Sequence changes in a nanobody designed against a clostridial lipoprotein

The target is a periplasmic or secreted lipoprotein from Clostridia, possibly a single domain of it.

Target sequence: MSPRLPRVTGKEVIAALKRAGFVVVRDKSGSHKFLSHPEDATRYATVAVHSGKNIPVGTLNEILRTARLTPEEFKKLL

Starting nanobody (the binder), numbered sequentially along the chain: QVQLVESGGGLVQAEGSLRLSCLVSGDTFDLRALGWYRQAPGKQREFVARIDALRKTDYADSVRGRFTISKDNSKKTLYLQMGSLQPEDTAVYYCRLYDDNDYWGQGTQVTVSS

All structures and binding outcomes described here are computed predictions, not measurements.

1. The first mutant introduces R32Y and Y98N into the starting binder, which is the initial incumbent, or best design so far. R32, in CDR1, lies against target K18 despite their shared positive charge, and Y98, in CDR3, rests on target P38 and E39. The predicted call on the pair is much worse, and the incumbent stays. The mutant cannot be placed reliably on the target. Asparagine lacks the ring that covers P38, a loss that may outweigh any relief of repulsion at K18.

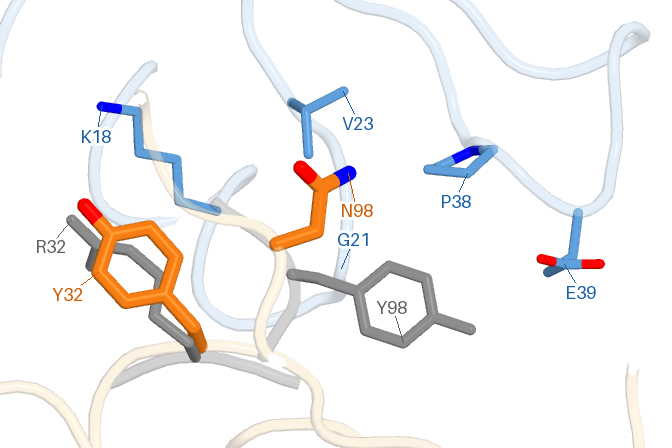
Y98N and R32Y on the incumbent's pose near target K18, P38 and E39, with old side chains gray, new ones orange and target residues blue. Only one of the repeated predictions is pictured each time, with dashes for its possible hydrogen bonds; the text follows the consensus of the predictions, so the two can differ.

2. The changes are L31R, Y98W and D99H. Binder L31 grazes target K18 and R19, Y98 rests on target P38 and E39, and D99 brushes target V23. Applied to this binder, the set is predicted to be highly detrimental to binding, and it is discarded. No dependable pose emerges. Arginine would bring positive charge toward two basic target residues, and tryptophan may be too large for the tyrosine's place.

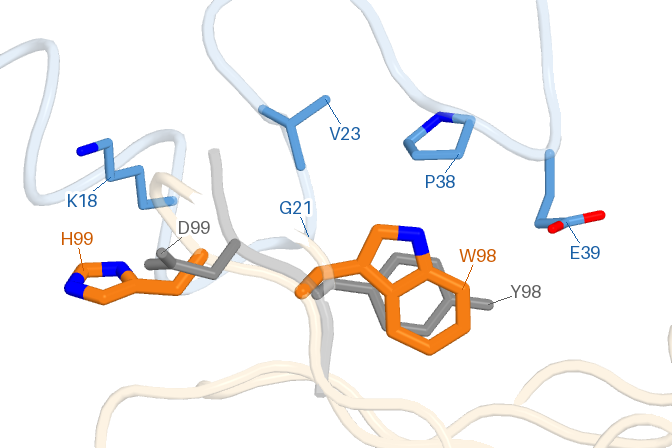
Y98W and D99H on the incumbent's pose, near target V23, P38 and E39.

3. This mutant pairs L54K in CDR2 with D100S in CDR3. L54 lies against the target's helical K76 and L77. D100 forms a salt bridge with target K18 and sits against target V24, hydrogen bonding to its backbone. On this prediction, the pair would make binding much weaker, so neither change is kept. The binding mode is unresolved. Lysine plausibly suits a greasy contact beside K76 poorly, while serine gives up an acidic group near K18.

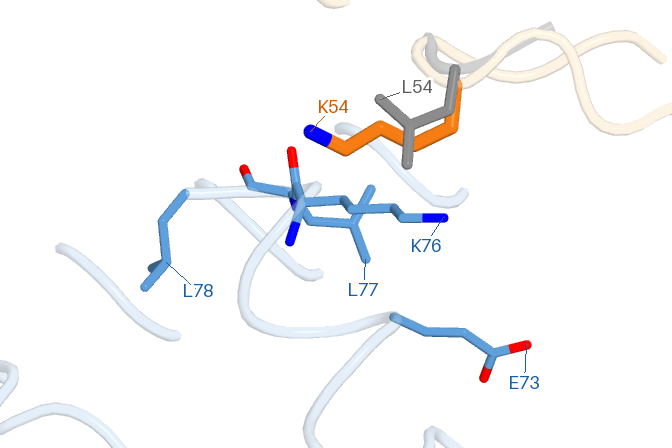
L54K on the incumbent's pose, near target E73, K76 and L77.

4. L31F, R96F and D99F place phenylalanines in CDR1 and CDR3. Binder L31 and D99 only skim the target, at K18 and R19 and at V23 respectively, whereas R96 forms a salt bridge with target E39. The mutant's predicted grip is far looser than before, and the incumbent stands. Its position on the target is uncertain. Phenylalanine cannot pair with E39, and bulky rings may fit badly where the original contacts are so light.

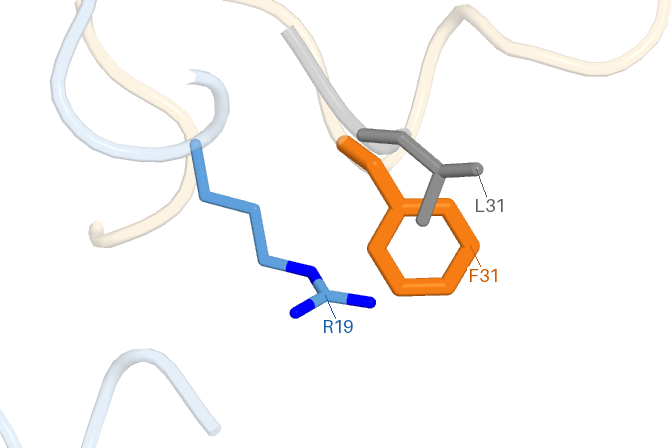
L31F on the incumbent's pose, beside target R19.

5. The changes are L31I, R50S and D100E. Binder L31 grazes target K18 and R19; R50, in CDR2, lies across target H37 and E39; and D100 engages target K18 and V24. The predicted call is much better, and this mutant becomes the incumbent, with all three changes carried forward. I31 keeps the same light contact, and S50 hydrogen bonds to E39. E100 still rests on V24 but lacks the salt bridge and backbone hydrogen bond. Target E39 also loses its hydrogen bond with binder Y37 and its salt bridge with binder R96, and now lies near the like-charged binder D58. A small hydroxyl side chain may let E39 settle better than arginine does, but with so many polar contacts lost, the contacts do not explain the gain well, and no single change can be credited.

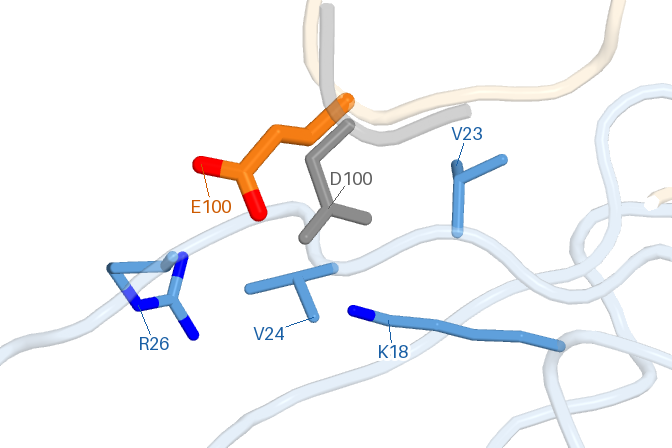
D100E near target K18, V23, V24 and R26.

6. This mutant combines D52W, D58Y and E100V. In CDR2, D52 sits against target A20 and D58 is near target E39, while E100 rests on target V24. Applied to the incumbent, the combination is predicted to harm binding severely and is rejected. No trustworthy pose is obtained. Tyrosine removes a repulsion with E39, but two large rings may crowd the CDR2 face, and valine shortens the reach of position 100.

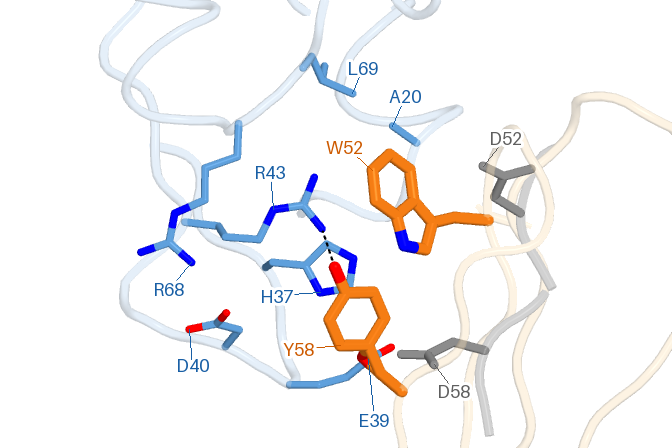
D52W and D58Y near target A20, H37, E39 and R43.

7. The changes are R32H, A33G and D52A. Binder R32 lies along target K18, A33 lightly meets target K18, R19 and G21, and D52 contacts target A20. On this prediction, binding would be much weaker, and the incumbent is retained. The binder adopts a different pose, with H32 against target F34, A52 against target A41 and G33 just reaching A41. The shift suggests that the original side chains collectively help locate the binder on the target's K18 to A20 helical stretch.

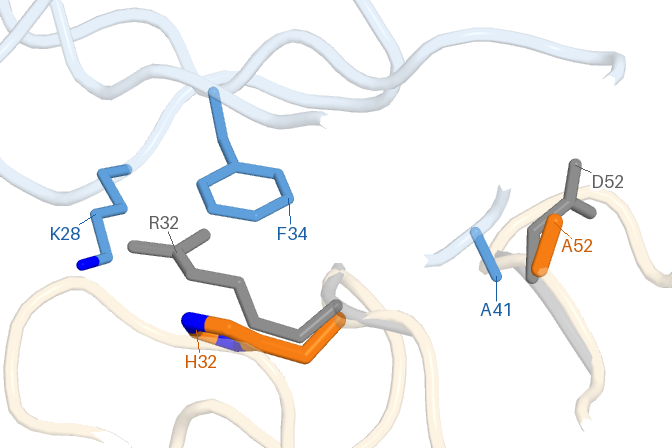
D52A and R32H, with the old binder laid onto the mutant's pose, near target K28, F34 and A41.

8. S50G and Y98R alter residues that each hydrogen bond to target E39. Binder Y98 also covers target G21, P38 and E39 itself. The mutant's computed grip is far looser than before, and both changes are dropped. Its contacts cannot be assigned with confidence. Glycine has no hydroxyl to offer E39. Arginine could in principle pair with that acid, but probably cannot reproduce the ring's fit over the glycine and proline.

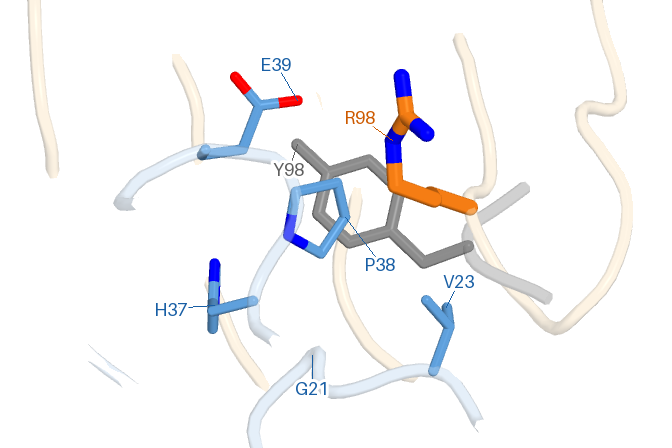
Y98R near target G21, H37, P38 and E39.

9. The changes are D52Y, K56Y and D99L. Binder D52 sits against target A20, K56 in CDR2 forms a salt bridge with the target's helical E73, and D99 brushes target V23. The predicted call is much worse, leaving the incumbent in place. No settled pose is found. Tyrosine at 56 cannot supply the charge that complements E73, and a ring at 52 may be too bulky beside A20.

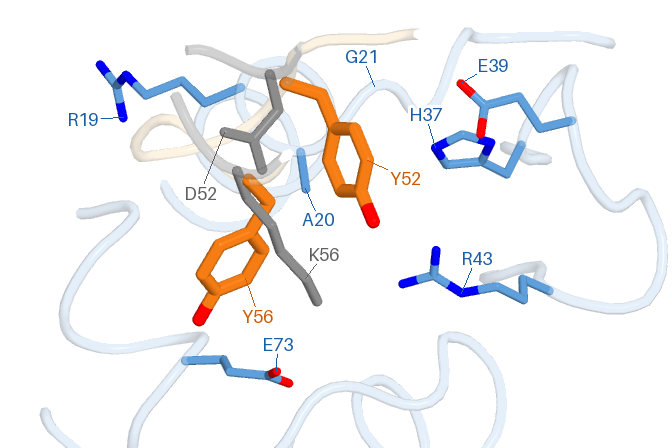
D52Y and K56Y on the incumbent's pose, near target A20, R43 and E73.

10. This mutant carries D52Q, Y98N and E100V. The original binder residues contact target A20, the target's G21, P38 and E39 patch, and target V24, respectively. Applied together, the changes are predicted to be strongly detrimental to binding, and none is adopted. The mutant has no reliable placement. Y98N and E100V have each appeared in an unfavorable mutant already, which is consistent with a need for the ring at 98 and the acid at 100, although neither change is isolated.

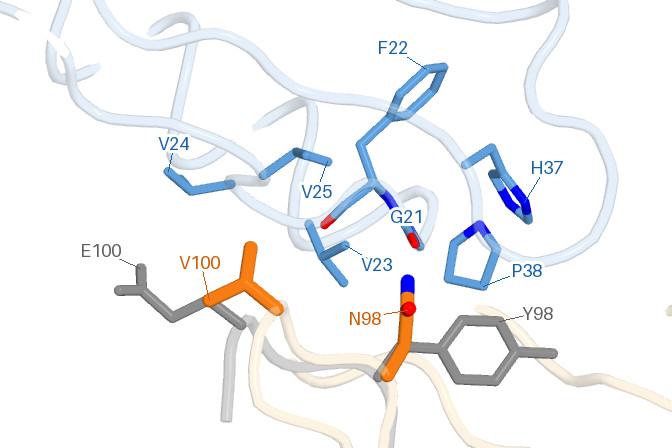
Y98N and E100V on the incumbent's pose, near target G21, V24 and P38.

11. The changes are I31D, R32K and E100D, the last restoring the starting residue. Binder I31 grazes target K18 and R19, R32 lies along K18, and E100 rests on target V24. On this prediction, the set would weaken binding greatly, so the incumbent remains. D31 forms a salt bridge with R19, and D100 forms one with K18 while still touching V24. However, K32 makes no persistent target contact, and binder Y98 loses its contact with target G21. Close surface fit may matter more here than exposed salt bridges, whose benefit is partly offset by the cost of shedding water.

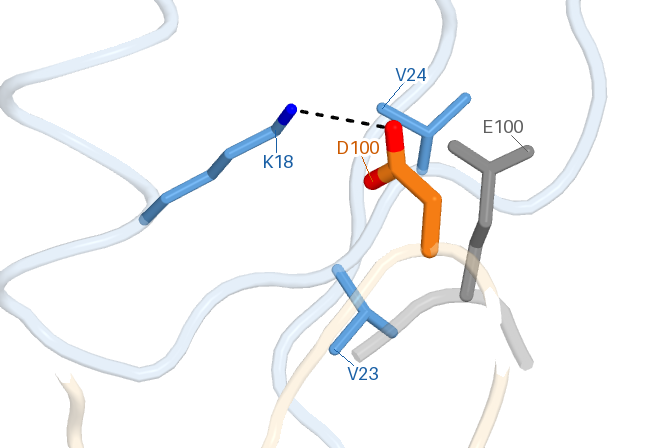
E100D near target K18, V23 and V24.

12. A53V, L54Y and D58W each enlarge a CDR2 side chain. A53 lies against target R19, joined to it by a hydrogen bond between their backbones. L54 contacts target K76 and L77, and D58 is near target E39. The mutant's predicted grip is much looser than before, and it is set aside. The modelled complex is too uncertain to interpret. A backbone hydrogen bond needs close approach, which a branched valine and the added rings could obstruct.

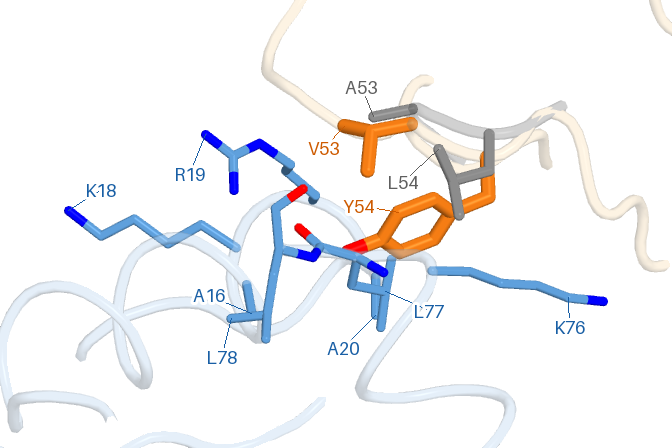
L54Y and A53V on the incumbent's pose, near target R19, A20, K76 and L77.

13. The changes are R32Q, S50N and E100F. Binder R32 lies along target K18, S50 hydrogen bonds to target E39, and E100 rests on target V24. The predicted call is much worse, and the incumbent is unchanged. No credible pose results. Asparagine can donate a hydrogen bond but may not fit where serine does. Removing the positive charge near K18 again fails to rescue a mutant, hinting that the arginine's surface contact is worth its repulsion.

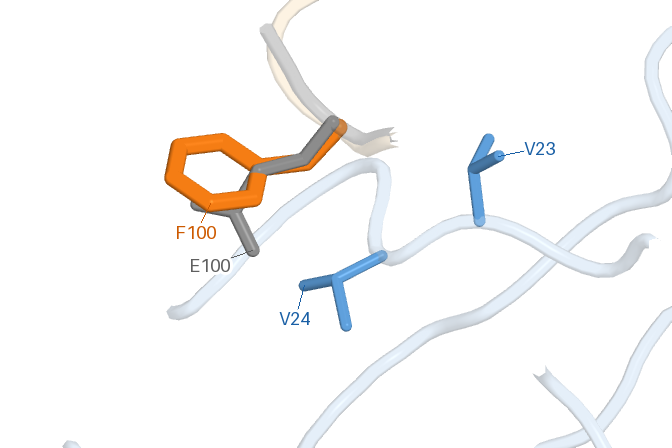
E100F on the incumbent's pose, near target V23 and V24.

14. This mutant pairs L54M with D58N. Binder L54 contacts target K76 and L77, and D58 holds a negative charge close to target E39. Applied to this binder, the pair is predicted to be beneficial for binding, and both changes pass into a new incumbent. M54 rests on L77 without the K76 contact, and N58 hydrogen bonds to E39. Asparagine keeps the size of aspartate while turning a repulsion into a hydrogen bond, an advantage the bulky tyrosine and tryptophan may lack. Methionine preserves a flexible, nonpolar contact. The share due to each change is unknown.

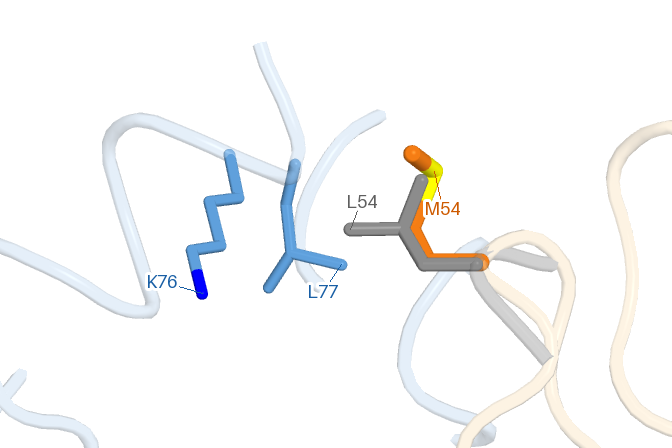
L54M beside target K76 and L77.

15. The changes are K56G, E100G and N101V. Binder K56 forms a salt bridge with target E73, E100 rests on target V24, and N101, in CDR3, has no lasting target contact. On this prediction, binding would be far weaker, and the changes are not retained. The pose is undetermined. The glycines remove contacting side chains from both CDR2 and CDR3 and probably make those loops more mobile.

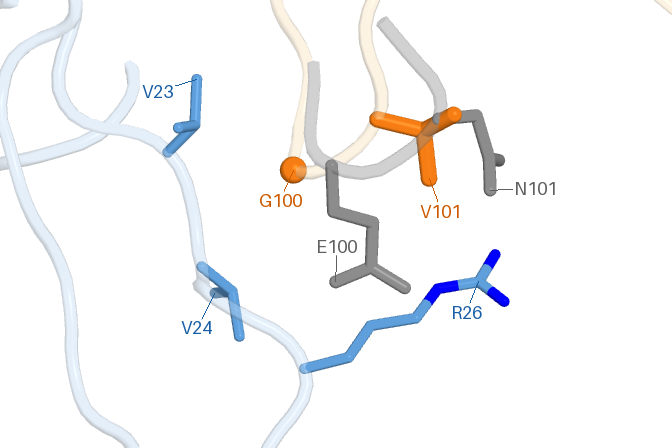
E100G and N101V on the incumbent's pose, near target V23, V24 and R26.

16. This mutant combines I31L, a reversion, with D52Y and R96Y. Binder I31 grazes target K18 and R19, D52 sits against target A20, and R96 now only skims target P38. Its modelled grip is far looser than before, so the incumbent holds. No dependable contacts can be read. Leucine at 31 is compatible with the starting pose, which points suspicion toward the tyrosines, particularly as position 52 recurs among unfavorable mutants.

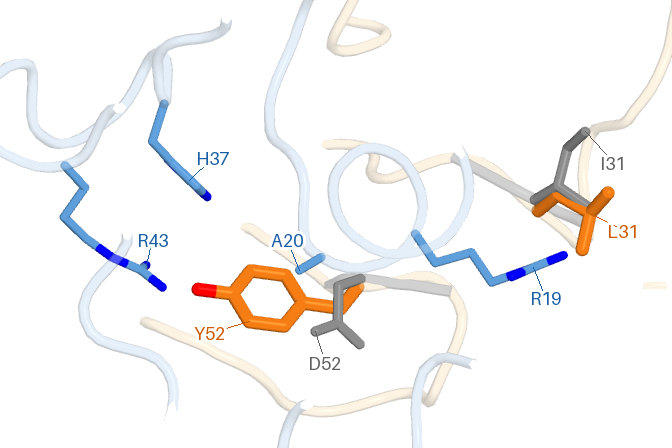
D52Y and I31L on the incumbent's pose, near target R19, A20 and R43.

17. The changes are D52L, R96I and Y98R. Binder D52 contacts target A20, R96 skims target P38, and Y98 covers target G21, P38 and E39, hydrogen bonding to the last. The predicted call is much worse, and the incumbent stays. The mutant cannot be positioned with confidence. Loss of the tyrosine ring is again a plausible cause. Leucine is close to aspartate in size, so any contribution from position 52 may involve polarity as well as bulk.

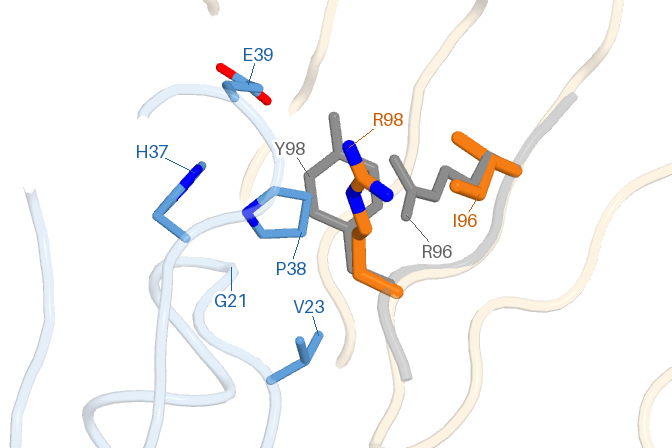
Y98R and R96I on the incumbent's pose, near target G21, P38 and E39.

The best design overall is mutant 14, which differs from the start by L31I, R50S, L54M, D58N and D100E. It is predicted to bind far better than the starting nanobody, and its interface is modelled with confidence.

Final sequence: QVQLVESGGGLVQAEGSLRLSCLVSGDTFDIRALGWYRQAPGKQREFVASIDAMRKTNYADSVRGRFTISKDNSKKTLYLQMGSLQPEDTAVYYCRLYDENDYWGQGTQVTVSS

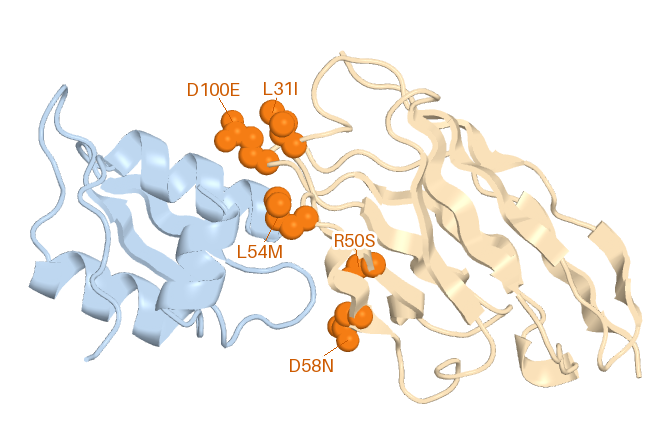
The whole final complex, with the target pale blue, the binder pale orange and side chains that differ from the start as orange spheres.

The predictions favor a binder that surrounds target E39 with neutral hydrogen bond donors: small side chains at 50 and 58 (serine and asparagine) and tyrosine at 98, whose ring also covers target G21 and P38. Framework F47 of the binder lies against the same glutamate. Along the target's K18 to A20 stretch, they favor arginine at 32, aspartate at 52 and alanine at 53, whose backbone bonds to target R19. The remaining contacts call for a flexible nonpolar side chain at 54 against target L77, lysine at 56 opposite target E73, and glutamate at 100 against target V24.

The predictions disfavor added aromatic bulk in CDR2, an acid at 58 beside target E39, and salt bridges gained at the expense of close fit. Every mutant that replaces binder R32, D52, K56, R96, Y98 or D99 fares much worse. Because all changes are made in groups, these preferences are inferences from combinations rather than established effects of single residues.